Binder design against a Eubacteriales SPOR domain-containing protein

A tyrosine on a loop of the target, with an arginine as its neighbor, stands out at this site, reaching against two helices of the starting binder. Nearby, the target's strands present a charged patch and an aromatic patch. The target is a SPOR domain-containing protein from Eubacteriales, possibly just one domain of it. All structures and mutation effects here are computed, not measured.

Target sequence: MPGSKVTDDGYVRGYYFKIPKDASDRRLTQININGGDYHVFGIRLGDSVEQAAEKLKQRGYKRTKSMEDIYREGIHRTRFQKELVIIDLQTEMNSQIIKGISVLTDYP

Starting binder, an 87-residue minibinder: NFFDAMLSEDATLEDYREFRREMIQGLVEVRFLIHNGQRDAARRLLRFFRREFRRVRRFVRRFVRRHGIRPPFDFEEVLDELRDALR

Co-folded model of the target and the binder:
Amino acid sequence: MPGSKVTDDGYVRGYYFKIPKDASDRRLTQININGGDYHVFGIRLGDSVEQAAEKLKQRGYKRTKSMEDIYREGIHRTRFQKELVIIDLQTEMNSQIIKGISVLTDYP
Amino acid sequence: NFFDAMLSEDATLEDYREFRREMIQGLVEVRFLIHNGQRDAARRLLRFFRREFRRVRRFVRRFVRRHGIRPPFDFEEVLDELRDALR
């Protein structure tokens, strides 16, 4: 089963998988930020998607998708990607205010 | 839909990578919902992923065998573990 570790305040959780499946150790695959003053590239919860997009574009990220989140009802994802790093910005459907940030690693 | 892409004879490596990525993210989201005490939402999402995976698993197995790919982990094993955790 994938493992996870969480910060003491409960706001940041990292998820780990064995990739490939016969690997001896799990690797960090996804980080979710759902509260607190944490930030990624100067983007924090409470920023607008437009503010975040500007900061991510300056760092070479490209917007690849925006979609209703199939994982959580009522949540919209705006996805940015640079090479193997994916950043999802999560808002409520009627909002531009970021309530969650996910950082994912893809695999070759 | 990334599940449906894997049913095609013309499925590409990029189709598989998207499938793998979204499967991992889905499993992560189920775990997140469980940790947040949102067990009904976790059950609904897990049911969706289990149903869709069963529909495509034979095609995915054939794809990885044909292309010499090592799966990242046993998706069905993890889906079963999460089902048991949610009883």

The binder's helix 2 supplies most contacts. Its E22 and Q25 meet target R77 and R79, its I24 and V28 rest on target F17, and its E29 lies against that tyrosine and arginine, Y71 and R72. Every mutation below is in the binder, and each step starts from the best design so far.

The first step, R31Q/F32Y/F49H, is predicted to outperform the starting design. In helix 2, R31 lay against target M1 and hydrogen-bonded to the P2 backbone; Q31 bonds to the target's P2 and G3 backbone and rests on P2 and Y15. Binder residue 32 moves from target N34 to R72, and in helix 3, H49 adds a hydrogen bond to the target Y71 contact that phenylalanine made. Polar groups may suit these partners, though no mutation can be credited alone. All three are carried forward.

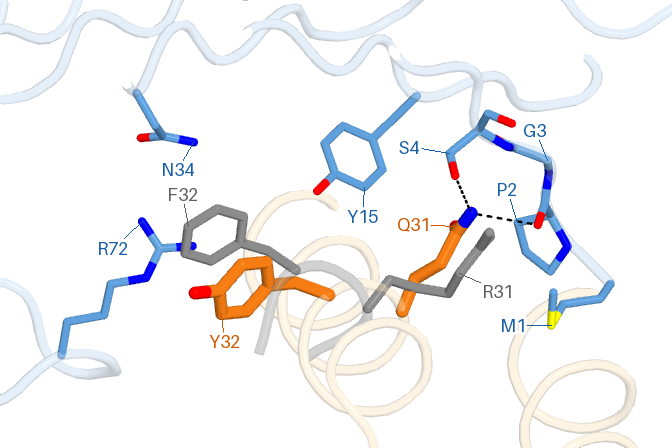
R31Q and F32Y near target M1, P2, G3, Y15, N34 and R72, with old side chains gray, new ones orange and target residues blue. Throughout, dashed lines are the polar contacts of just the one model drawn; the text follows the consensus of the predictions, so the two can differ.

For the E18D/R20W/F73W variant, predicted binding strength shrinks. D18 keeps the salt bridge to target K65. W20, however, only grazes target Y107, giving up arginine's hydrogen bonds to the Y107 and P108 backbone. In the loop before helix 4, F73 touched target F17, I19 and Y107, whereas W73 retains only I19. Either tryptophan may be too bulky, and the set is dropped.

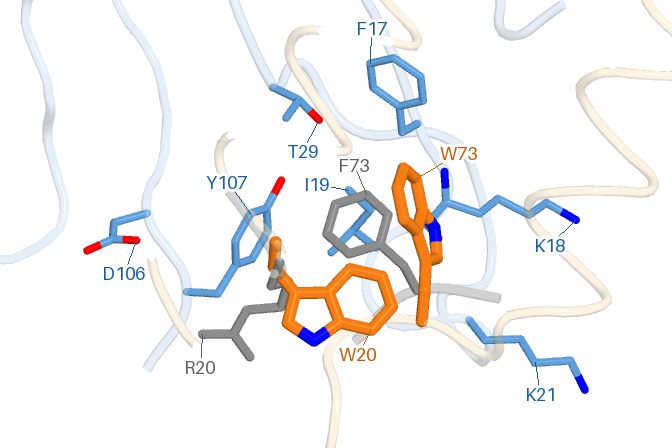
F73W and R20W near target F17, I19, D106 and Y107.

Relative to the best design so far, L45V makes the modelled interaction weaker. This helix 3 position touches target Y71 with either side chain, but binder F73 loses target Y107 and binder E81 loses its salt bridge to target R26. Shorter, β-branched valine may support the helix less well, so leucine stays.

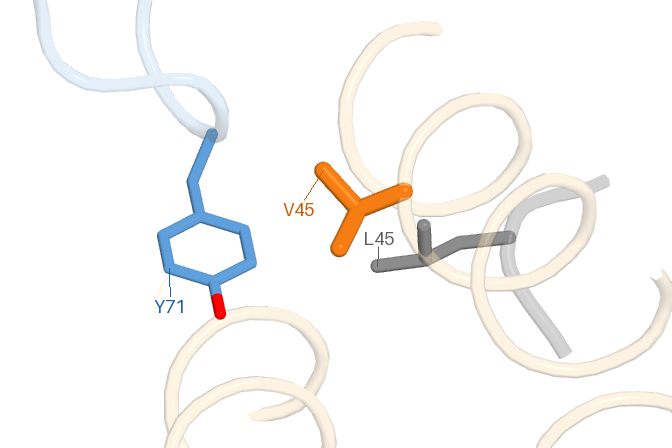
L45V beside target Y71.

E18Y/Q25K falls far behind in predicted binding and is discarded. No reliable bound arrangement emerges, so only the old contacts are known: E18 paired with target K65, and Q25 hydrogen-bonded to target R77 and R79. Removing an acid and placing lysine beside those arginines plausibly creates repulsion.

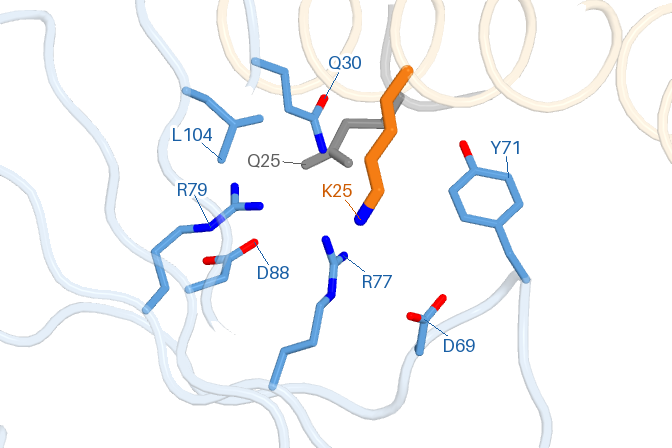
Q25K among target Y71, R77, R79, D88 and L104.

With P71R, the expected strength of binding grows greatly. The binder's loop proline hardly reached target K21. Arginine lies against target P20, forms a salt bridge with target D22 and makes a backbone-to-backbone hydrogen bond with K21. Unlike proline, it has a backbone NH to donate as well as a positive charge, and either could help fasten the loop. P71R is kept.

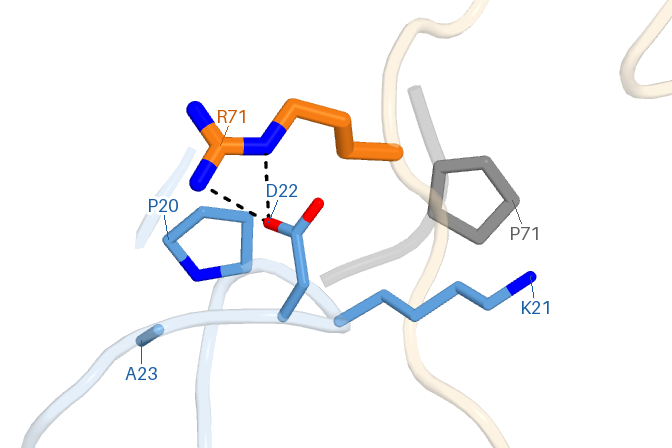
P71R near target P20, K21, D22 and A23, with the old binder laid onto the new pose.

A5G makes the predicted interaction much weaker and is dropped. Neither residue at this helix 1 position has a lasting contact with the target, and the small shifts elsewhere do not explain the result. Glycine's flexibility may destabilize the helix.

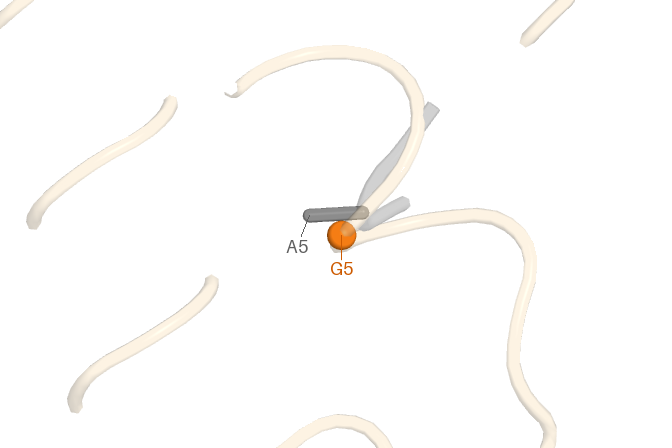
A5G, with no target residue close enough to draw.

The H35V/H49Y step is predicted to underperform by a wide margin, and the complex cannot be modelled with confidence. Binder H35 had lain against target R13 and hydrogen-bonded to it, while binder H49 touched target Y71. Valine cannot make that bond and tyrosine needs more room, but their effects cannot be separated. Both histidines remain.

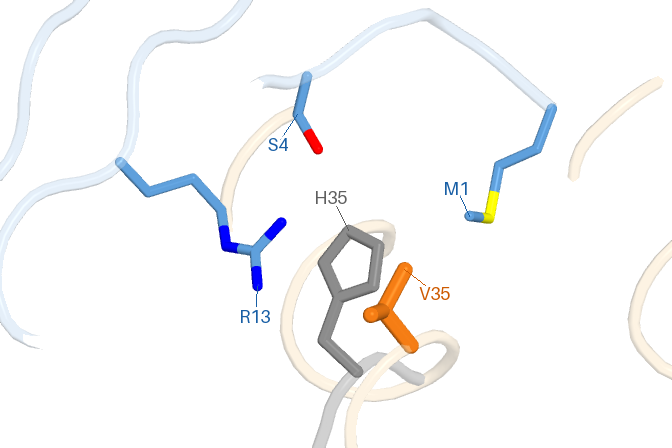
H35V near target M1, S4 and R13, with the variant laid onto the earlier design's pose.

For E29D/E81K, computed binding strength persists at about the same level. E29 rested on target Y71 and R72 and paired with the latter's charge; the shorter D29 loses that packing but forms salt bridges with target R72 and R77. In helix 4, residue 81 trades target P2 for M1. Gains and losses may cancel, and the best design so far is unchanged.

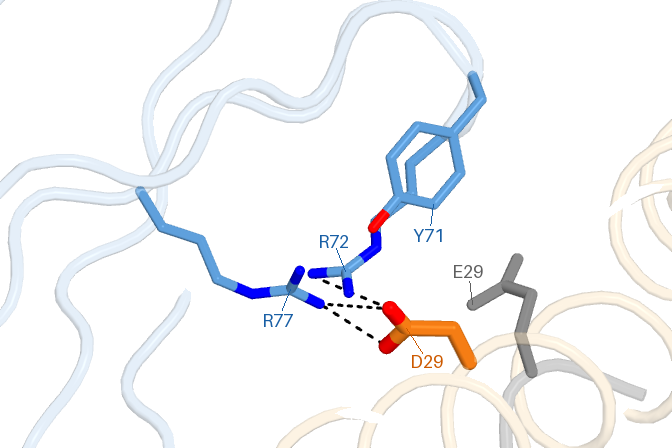
E29D near target Y71, R72 and R77.

Q31A/H35R/R71E makes the modelled interaction weaker. A31 keeps target Y15 but loses P2, and R35 replaces a hydrogen bond to target R13 with a close approach of like charges. Binder E71 scarcely meets target K21 and no longer pairs with target D22, itself an acid. Any of these could contribute, and none is kept.

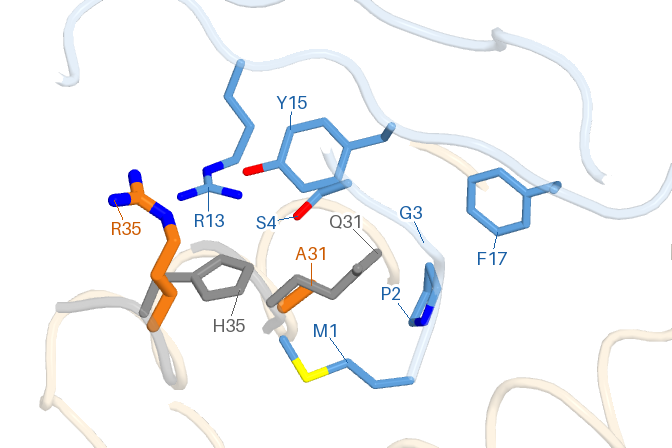
H35R and Q31A near target M1, P2, R13 and Y15.

V28P is predicted to trail the best design so far badly. Valine sat against target Y15, F17 and Q30; proline keeps the aromatic partners but loses Q30, and binder R20 loses its salt bridge to target D106. Proline probably distorts helix 2 in the middle of its binding face, so valine stays.

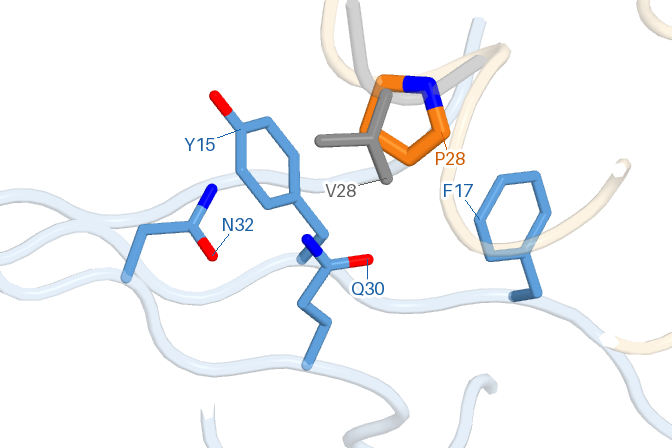
V28P near target Y15, F17, Q30 and N32.

Expected binding drops sharply for E18V/E22K/P72S, which yields no dependable model of the complex and is set aside. At this stage binder E18 and P72 only brush target K65 and K21, respectively, while binder E22 forms salt bridges with target R77 and R79. Reversing that charge is the likeliest cause, though it is not tested alone.

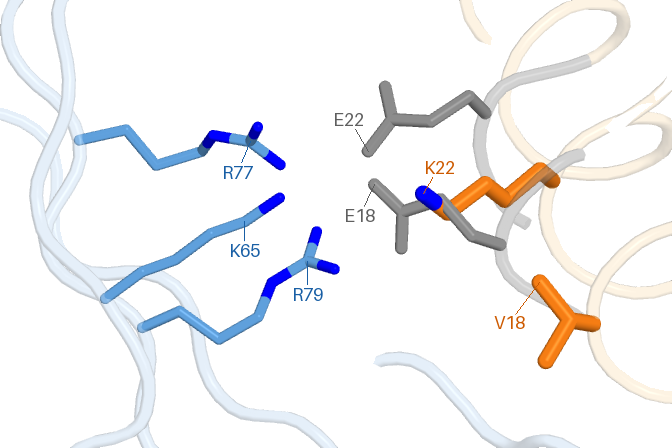
E22K and E18V near target K65, R77 and R79.

R20Q makes the predicted interaction much weaker. The helix 2 arginine paired with target D106 and hydrogen-bonded to the target's Y107 backbone, whereas glutamine makes only glancing contact with Y107. Together with the earlier tryptophan variant, this suggests a need for a long, positive side chain. R20 is retained.

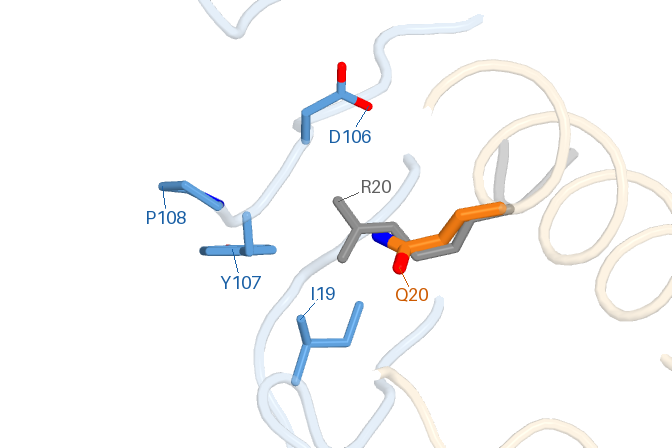
R20Q near target I19, D106, Y107 and P108.

D74T is computed to underperform heavily and is rejected. The loop aspartate lay against target K21, while threonine merely skims target K18 and P20. Binder R71 also loses its backbone hydrogen bond to target K21, so D74 may hold the loop in a shape that allows this bond.

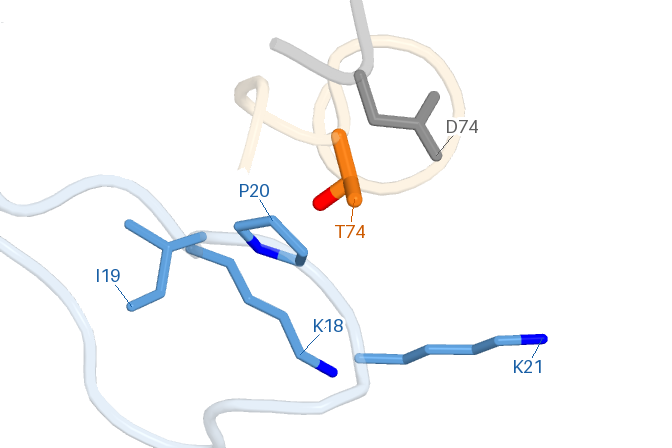
D74T near target K18, I19, P20 and K21.

When L45V is tried again, now alongside binder R71, predicted binding again shrinks. Valine still touches target Y71, and the contacts offer no explanation. The repeat supports keeping leucine, perhaps for its reach or helix preference.

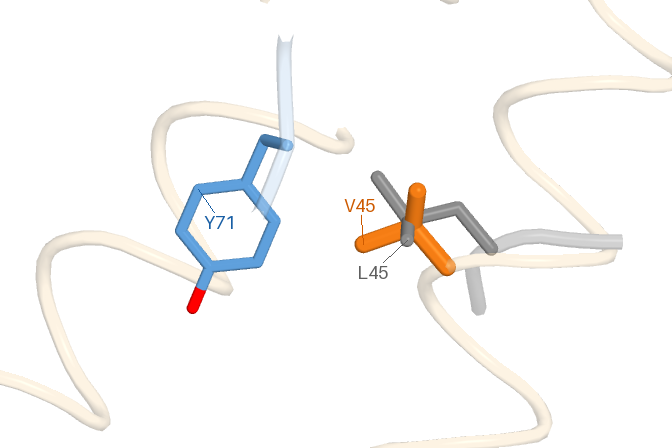
L45V next to target Y71.

Q25L/H35M/L45Y makes the modelled interaction far weaker. L25 keeps target L104 but cannot make glutamine's hydrogen bonds to target R77, R79 and D88. M35 touches target M1 and R13 but gives up the hydrogen bond to R13. Y45 gains a bond to the target's Y71 backbone, which apparently does not offset the losses, and the set is dropped.

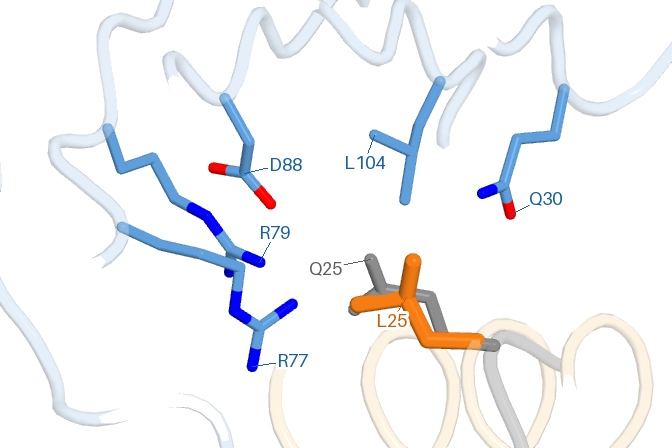
Q25L among target Q30, R77, R79, D88 and L104.

E29Q/F53Y is predicted to outperform the best design so far. Q29 still rests on target Y71 and R72, though without glutamate's salt bridge, so that charge pair appears dispensable. Residue 53 in helix 3 makes no persistent target contact before or after. The contacts do not account for the gain or show which mutation supplies it, and both are carried forward.

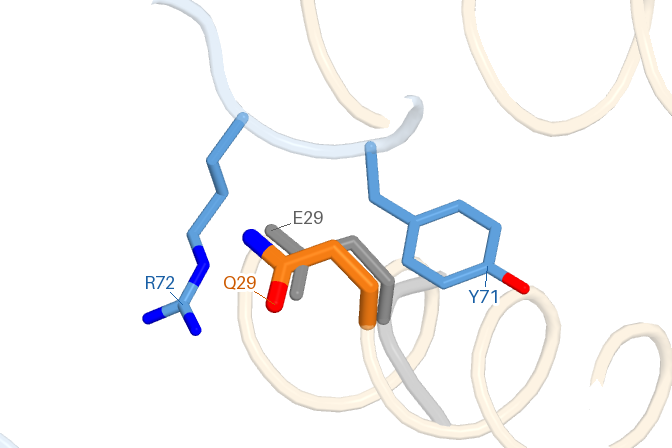
E29Q beside target Y71 and R72.

For Q31F, expected binding strength falls steeply, and no trustworthy pose is found. Glutamine fitted against target P2 and Y15, where a rigid phenyl ring may be too bulky. Q31 stays.

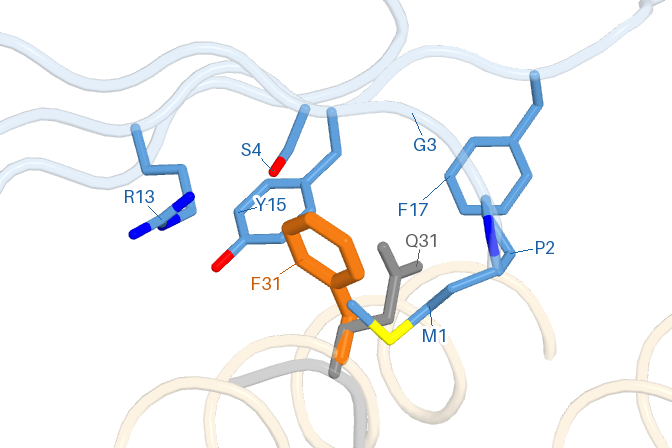
Q31F near target M1, P2, G3 and Y15, with the variant laid onto the earlier design's pose.

I24Y/D74A makes the predicted interaction much weaker and is not kept. Y24 stays on target F17 but exchanges T29 for I19. A74 still touches target K21, yet binder R71 loses its backbone bond to that lysine, as it did with D74T. This again points to a structural role for aspartate, although the larger tyrosine may share the blame.

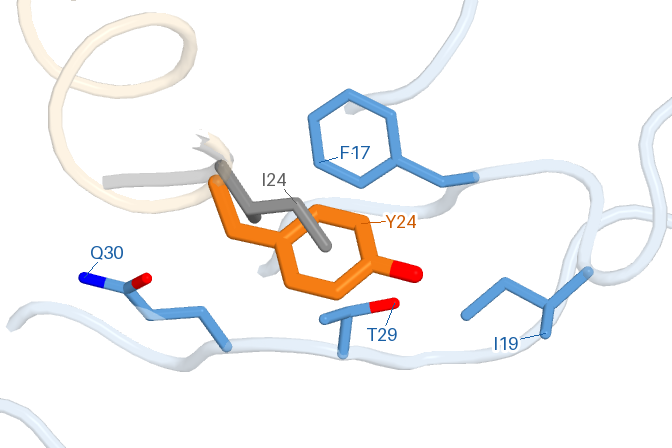
I24Y near target F17, I19, T29 and Q30.

The best design overall carries R31Q/F32Y/F49H, P71R and E29Q/F53Y. It has a confidently modelled interface and is predicted to bind far better than the start.

Final binder: NFFDAMLSEDATLEDYREFRREMIQGLVQVQYLIHNGQRDAARRLLRFHRREYRRVRRFVRRFVRRHGIRRPFDFEEVLDELRDALR

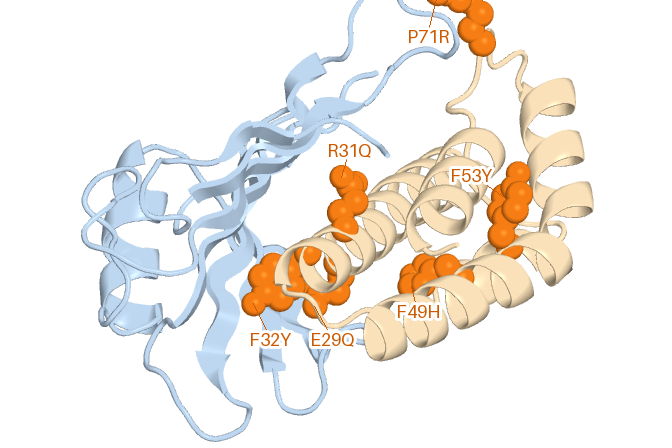
The whole final complex, with the target pale blue, the binder pale orange and side chains that differ from the start shown as orange spheres.

Against this target, the predictions favor an intact helix 2 with matched polar side chains: arginine at 20 for target D106 and the Y107 backbone, glutamate at 22 for target R77 and R79, and glutamine at 25 for those arginines and D88. Compact hydrophobic residues at binder 24 and 28 cover target F17 and Y15, with Q31 beside target P2 and H35 against target R13. Target Y71 is met by binder Q29 and H49, with leucine preferred over valine at 45. In the binder's loop, the predictions favor arginine at 71 along target P20 and K21, supported by D74, with F73 on target F17 and I19.

They disfavor glycine at binder 5, proline at 28, a bulky ring at 31, and replacing R20 or D74. On weaker evidence from combined mutations, they also disfavor positive charges facing target R13, R77 or R79, large aromatics at 24, and nonpolar replacements for Q25 or H35.